Designing a minibinder against arsenate reductase

The target was arsenate reductase from Pseudomonadota, with the sequence: MSKIKATIFHNPRCSKSRKTLELLQQQDLDITTIDYLNSPPDSETLADVLERLNCSPRDIIRNNESEYTQAGLDDPSVSDRSLIEAIISYPHLLQRPIVLIGEGAAIGRPPEAVLDLLS

The starting binder, a minibinder of 70 residues, had the sequence: SRFAFVMRLLQKPEARKIFDRLLRKYPDNIEAFIKNFISEVKKEFGKLTENQEDNIDEYLYEFGEYLAAQ

In silico complex, binder last:
Amino acid sequence: MSKIKATIFHNPRCSKSRKTLELLQQQDLDITTIDYLNSPPDSETLADVLERLNCSPRDIIRNNESEYTQAGLDDPSVSDRSLIEAIISYPHLLQRPIVLIGEGAAIGRPPEAVLDLLS
Amino acid sequence: SRFAFVMRLLQKPEARKIFDRLLRKYPDNIEAFIKNFISEVKKEFGKLTENQEDNIDEYLYEFGEYLAAQ
């Protein structure tokens, strides 16, 4: 019996990421967990994620990290390409968790929002 | 630093009392410790922004991992 596949970009140090994974595990899913802090996504993967989310890089970049301010990313003139490159170089900047199911994506904030991908 | 807020928070006597009590209550349950700490901080000091909650969560989780490694 073929299970629906789910991918989660996961940070175990984040309670929302842990709760989201727990919710996915309660579903009959084939889950791939990506430790994105140790295995950062490449630019092609981030572009696909952003398209599925229908979001810009600014919608998924965390602004509470020192790297955000030190790299000048708060300047609104910084290009989307530069923001994506910053996330690759400083994976802590990536908002988490991000879940991919089928052709869709959702950010698990709140964690339950990812379950909409199954309906 | 992203931990500046939580470090200042833990200098407050009321927050330290919450921290110490919950650490004793949940010595082996980091999830319950963090969840209850955030809840009681909101009751004592008022609302937290999403960034403030994230910073507390990450700080306390790293603290728990550090202790478990000792």

All structures and binding outcomes described here were predicted by computer, and none was measured in an assay.

The first mutant combined three swaps in the binder's fourth helix: Glu50 to Asp, Glu53 to Gly and Tyr61 to Met. With these, it was expected to bind far less tightly than the parent, meaning the best design so far, here the starting one. In the parent, Glu50 formed a salt bridge with target Arg109, Glu53 grazed target Lys16, and Tyr61 lay against target Pro12, Arg13 and Arg18. The mutant could not be placed reliably on the target, so its contacts were unknown and no single swap could be blamed. It was dropped.

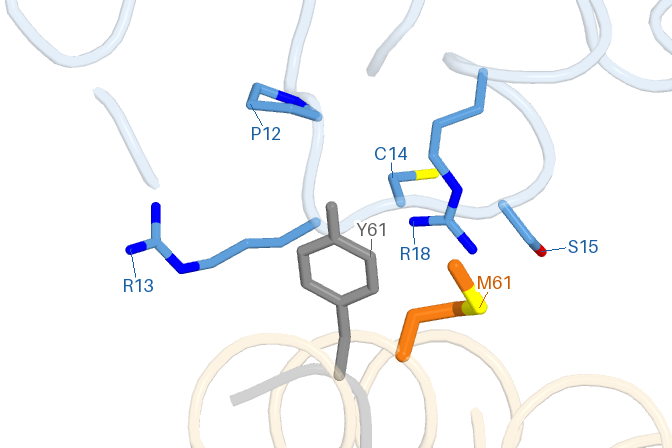
Tyr61 to Met, laid onto the parent's pose, with the old side chain in gray, the new one in orange, and target Pro12, Arg13, Cys14, Ser15 and Arg18 in blue. In every panel, a dashed line is a polar contact in that particular model; the discussion ignores those that don't recur across predictions.

Carrying Arg2 to Thr and Tyr61 to Lys, the next mutant was predicted to be severely impaired in binding, and the parent stayed. Binder Arg2, in a loop, had rested against target Glu65. No dependable model of the new complex emerged. An aromatic ring can lie along arginine side chains, whereas lysine at position 61 would bring a positive charge toward target Arg13 and Arg18. That was a plausible cause, though the swap at position 2 could have contributed.

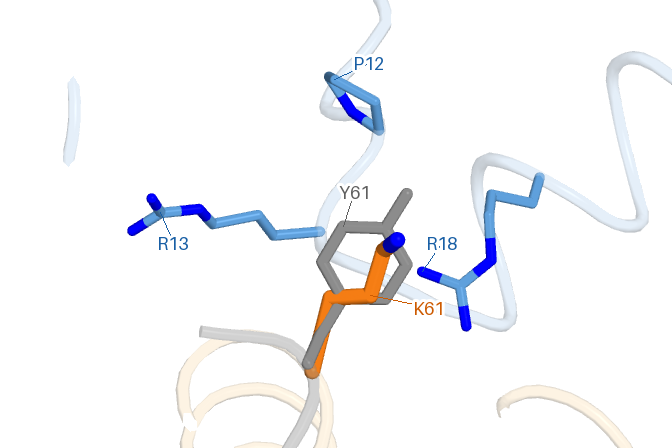
Tyr61 to Lys, with target Pro12, Arg13 and Arg18.

Consider Glu31 to Asp with Tyr66 to Trp, which together improved predicted binding. In the binder's third helix, Glu31 had both leaned on target Arg18 and formed a salt bridge with it, and the shorter Asp kept only the bridge. Position 66, in the fourth helix, had no lasting contact with the target as either Tyr or Trp, and binder Arg2 lost its contact with target Glu65. These changes did not explain the gain. Both swaps were carried forward in the new parent.

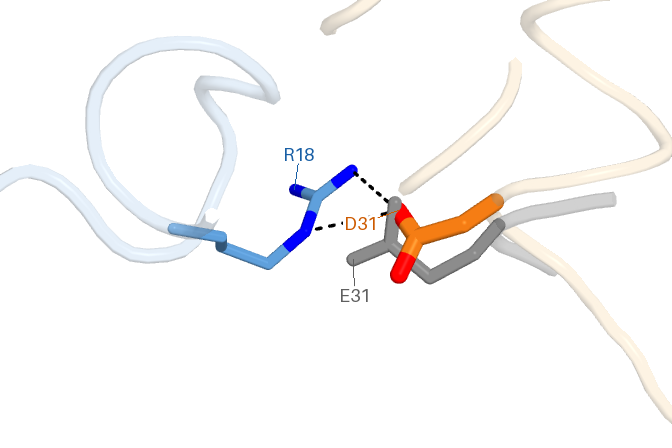
Glu31 to Asp, with target Arg18.

With Asp57 to Asn and Tyr61 to Trp, the binder was expected to bind much less tightly, and neither swap was kept. In the fourth helix, Asp57 had sat against target Cys14 and Ser15, hydrogen bonded to the backbone and side chain of that serine, and paired with target Arg18. The mutant had no trustworthy bound position. Both swaps looked conservative, but Asn removed a charge and Trp enlarged the ring, and either might have spoiled a close fit.

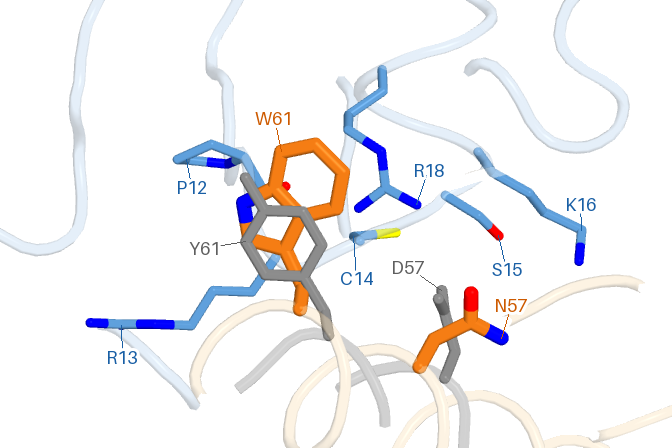
Asp57 to Asn and Tyr61 to Trp, with target Pro12, Arg13, Cys14, Ser15, Lys16 and Arg18.

Carrying Asp31 to Gln, Asp54 to Tyr and Tyr61 to Asp, the binder was greatly impaired in computed binding, so the parent stood. Asp54, in the fourth helix, had formed salt bridges with target Arg96 and Arg109, as Asp31 had with target Arg18. The mutant gave up both acids along with the ring at position 61, and its placement was uncertain. A bulky, neutral Tyr seemed a poor substitute for a small acid among arginines, but its effect was not isolated.

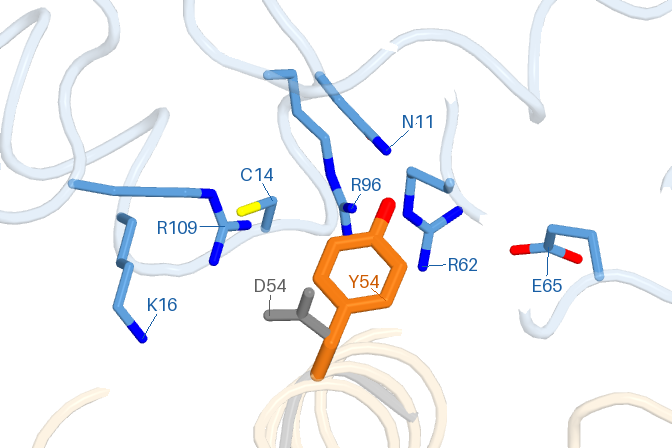
Asp54 to Tyr, laid onto the parent's pose, with target residues including Arg62, Arg96 and Arg109.

Consider Glu50 to Pro, which on its own worsened predicted binding and was set aside. The salt bridge from Glu50 to target Arg109 disappeared, and Pro made no stable contact in its place. The simplest inference was that this charge pair helped hold the complex, although proline might also have altered the start of the fourth helix.

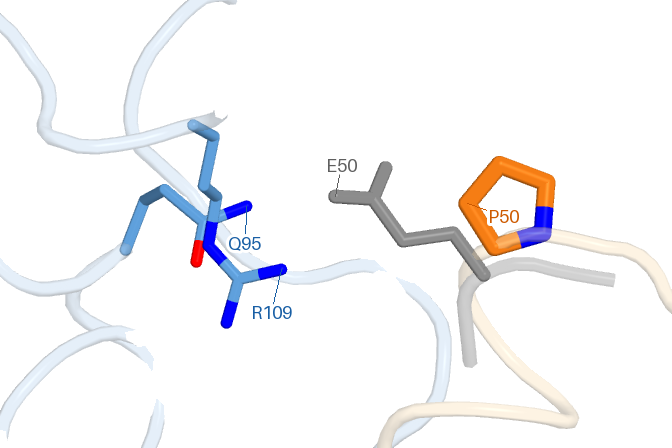
Glu50 to Pro, with target Gln95 and Arg109.

With Glu53 to Asp alone, the binder was expected to bind far more weakly, and the parent was retained. Glu53 had only brushed target Lys16, yet the mutant could not be docked with any certainty. So faint a contact did not account for so large a loss. Asp has the same charge but less reach, and it is less favorable in a helix, and either difference might have mattered.

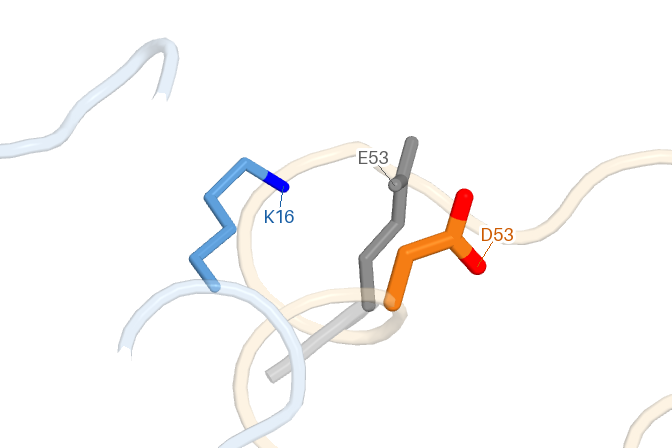
Glu53 to Asp, with target Lys16.

Carrying Glu62 to Met, the binder was improved in modelled binding and became the parent. In the fourth helix, Glu62 had lain against target Arg13 and formed a salt bridge with it. Met kept the packing, while binder Glu65 took up a salt bridge with the same arginine, as it had in the starting design. Arginine has a hydrocarbon stem as well as a charged tip, so Met may have suited the stem while leaving the tip to a neighboring acid.

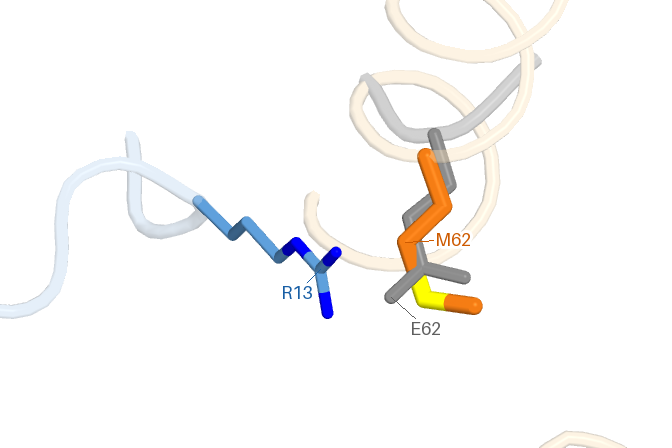
Glu62 to Met, with target Arg13.

Consider Arg2 to Met with Asp31 to Ser, a pair that weakened predicted binding and was not kept. In this parent, binder Arg2 again touched target Glu65 and formed a salt bridge with it, while Asp31 paired with target Arg18. Met and Ser made only glancing contact with those respective partners. The loss of charge pairing probably lay behind the result, but the share of each swap was unknown.

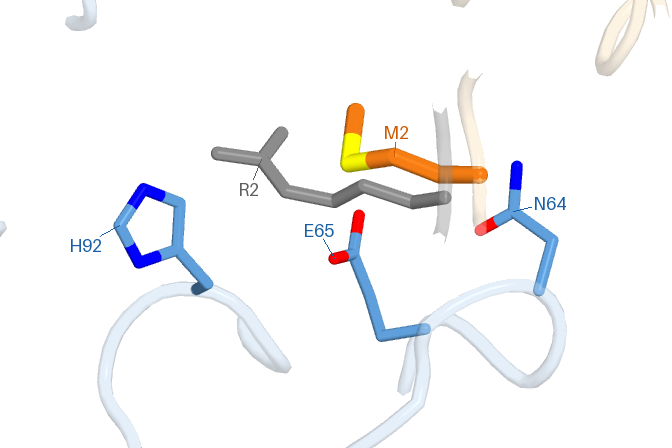
Arg2 to Met, with target Asn64, Glu65 and His92.

With Gly64 to Val, the binder was expected to bind about as tightly as the parent, which stayed in place. Neither residue at this position in the fourth helix made a persistent contact with the target. The site apparently had room for a branched side chain but drew no clear benefit from it.

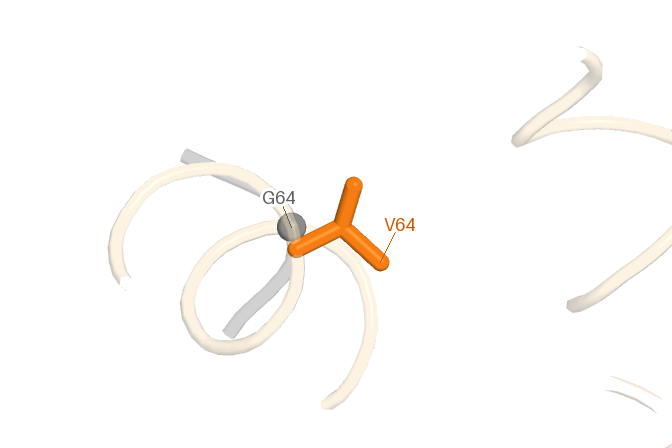
Gly64 to Val, with no target residue near enough to be drawn.

Carrying Glu65 to Pro, the binder was predicted to be impaired in binding, and the swap was discarded. Binder Glu65 had formed a salt bridge with target Arg13, whereas Pro had no steady partner on the target. Proline also lacks the backbone amide hydrogen that a helix uses for hydrogen bonding, so the cost could have come from disturbing the fourth helix as well as from losing the charge.

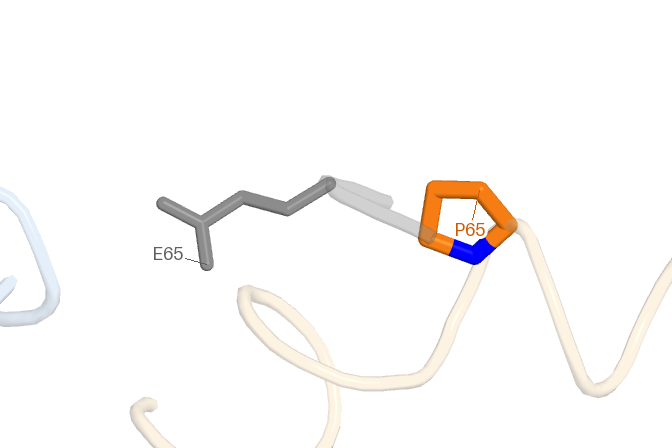
Binder Glu65 to Pro, with the old binder laid onto the new pose and no target residue close enough to show.

Consider Asn29 to Asp, which left computed binding about where it was. This position lay in a binder loop and had no stable contact with the target before or after. Extra negative charge seemed to offer little without a partner within reach, and the parent was unchanged.

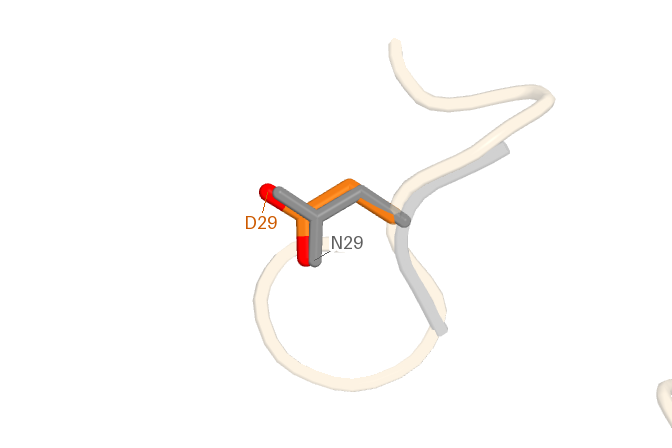
Asn29 to Asp, with no target residue within drawing distance.

With Lys42 to Glu, Tyr59 to Asp and Phe63 to Tyr, the binder was expected to bind more tightly, and all three swaps passed into the parent. Position 42 lay in the third helix and the others in the fourth, and none engaged the target steadily in either form. Elsewhere, binder Glu53 gained a salt bridge with target Lys16, while the bridges from binder Arg2 to target Glu65 and from binder Asp57 to target Arg18 were lost. A more negative binder may have suited this positively charged site, but no one swap could be credited.

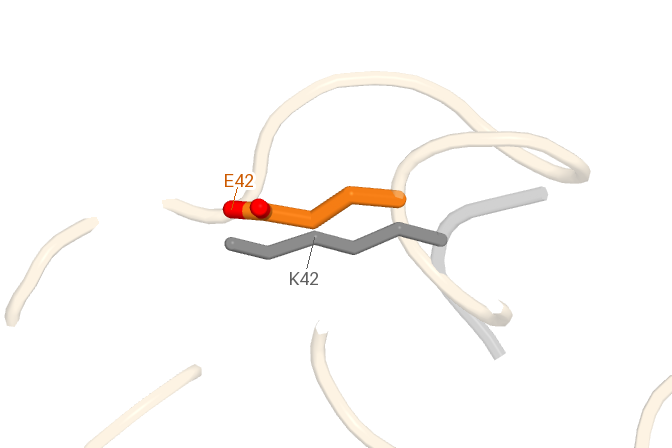
Lys42 to Glu, with no target residue near enough to appear.

Carrying Ile34 to Gln and Tyr61 to Asp, the binder was heavily impaired in predicted binding, and the parent stayed. Ile34, in the third helix, had only skimmed target Arg18, while Tyr61 had rested on target Arg13 and Arg18. The mutant yielded no reliable complex. An acid might seem a natural partner for those arginines, but the result suggested that the broad face of the ring mattered more. A polar Gln at position 34 might also have unsettled the binder's own fold.

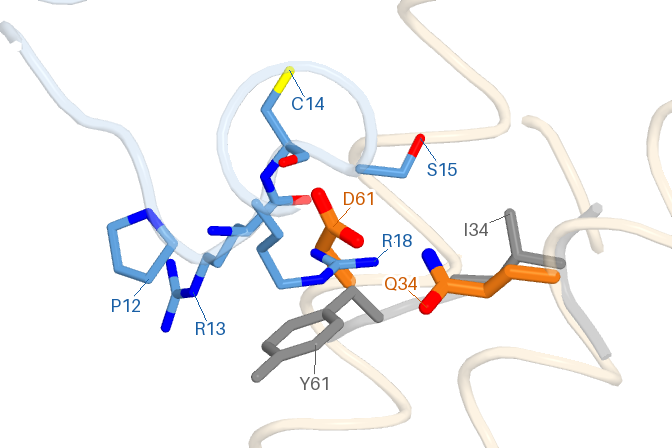
Tyr61 to Asp and Ile34 to Gln, laid onto the parent's pose, with target Pro12, Arg13, Cys14, Ser15 and Arg18.

Consider Phe5 to His, Phe45 to Tyr and Glu65 to Met, which together strengthened modelled binding and were carried forward. Positions 5 and 45, in the first and third helices, made no lasting target contact before or after. Met65 gave up the salt bridge to target Arg13 and gained nothing steady, so the contacts left the improvement unexplained. The result did suggest that this bridge was dispensable, and that the earlier Pro at position 65 may have hurt mainly through the backbone.

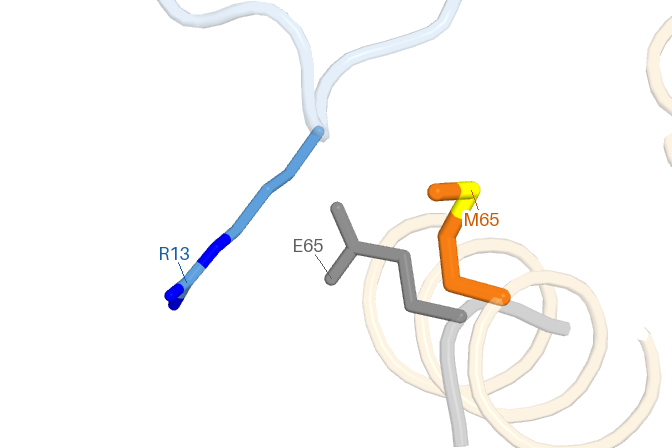
Binder Glu65 to Met, with target Arg13.

With Gly64 to Val and Ala69 to Ser, the binder was expected to bind more tightly, and it became the parent. Neither position, both late in the fourth helix, held a contact with the target in either design. However, binder Asp54 gained a salt bridge with target Arg62 and a hydrogen bond with target Asn64, perhaps through a small shift in how the helix sat. Val64 alone had made little difference in an earlier parent, so the gain could have reflected Ser69, the combination or the changed background.

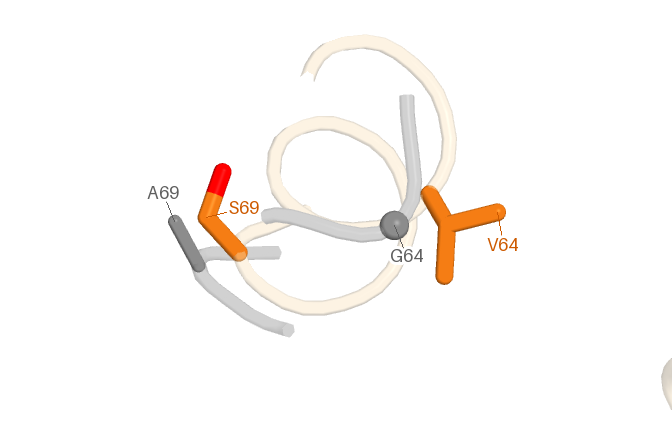
Gly64 to Val and Ala69 to Ser, with no target residue close enough to be drawn.

Carrying Asp31 to Asn and Asp54 to Leu, the binder was predicted to be far weaker in binding than the parent, and both swaps were rejected. Asp31 had paired with target Arg18, and Asp54 had bridged to target Arg62, Arg96 and Arg109 while hydrogen bonding to target Asn64. No credible bound arrangement was found for the mutant. Leu could offer neither charge nor side-chain hydrogen bonds to that cluster, which made it a likely cause, although position 31 lost its charge at the same time.

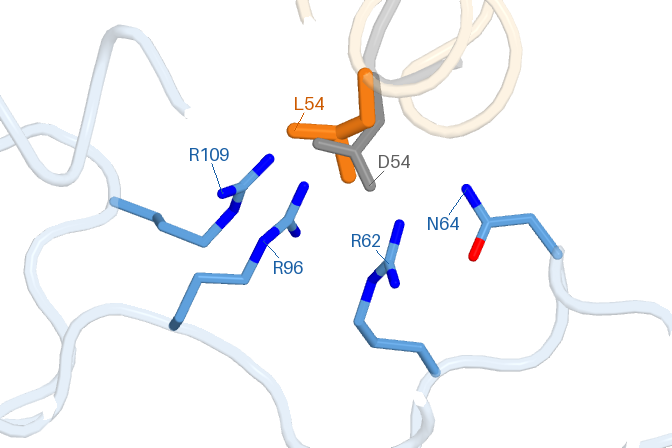
Asp54 to Leu, laid onto the parent's pose, with target Arg62, Asn64, Arg96 and Arg109.

The best design overall was the parent that emerged from Gly64 to Val and Ala69 to Ser. It also carried Phe5 to His, Glu31 to Asp, Lys42 to Glu, Phe45 to Tyr, Tyr59 to Asp, Glu62 to Met, Phe63 to Tyr, Glu65 to Met and Tyr66 to Trp. It was predicted to bind far better than the starting design, and its interface was modelled with confidence.

Its sequence was: SRFAHVMRLLQKPEARKIFDRLLRKYPDNIDAFIKNFISEVEKEYGKLTENQEDNIDEDLYMYVMWLASQ

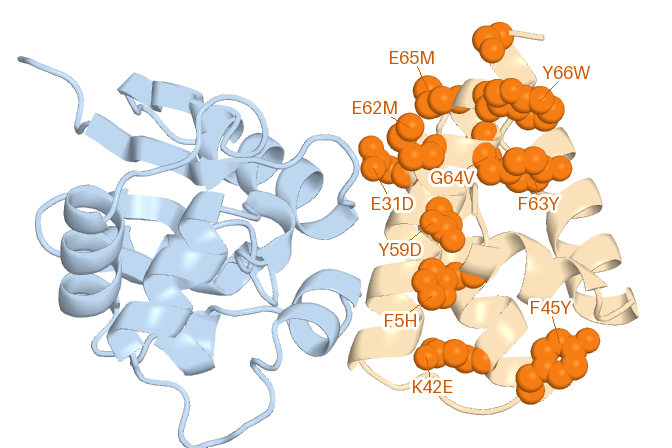
The whole final complex, with the target in pale blue, the binder in pale orange, and side chains that differ from the start as orange spheres.

For this target, the predictions favored an acidic helix laid along a site rich in arginine. The binder's fourth helix carried most of the interface, with Glu50 paired to target Arg109, Glu53 to target Lys16, Asp54 to target Arg62, Arg96 and Arg109, and Glu58 to target Arg96. From the third helix, Asp31 supplied an acid for target Arg18. Polar side chains added hydrogen bonds, from Asn51 to target Asn63, Asp54 and Asn55 to target Asn64, Asp57 to target Ser15, and Glu58 to target Asn11. Binder positions 51, 55 and 58 were never varied, so their roles rested on the modelled structure alone.

The predictions also favored uncharged packing surfaces beside these acids, namely Tyr61 against target Arg13 and Arg18, and Met62 against target Arg13. They argued against proline at binder positions 50 and 65 and against shortening Glu53 to Asp. Every mutant that replaced Tyr61 or removed the acid at position 31, 54 or 57 lost predicted binding, though always in company with other swaps, so the cautious reading was to keep that ring and those acids in place.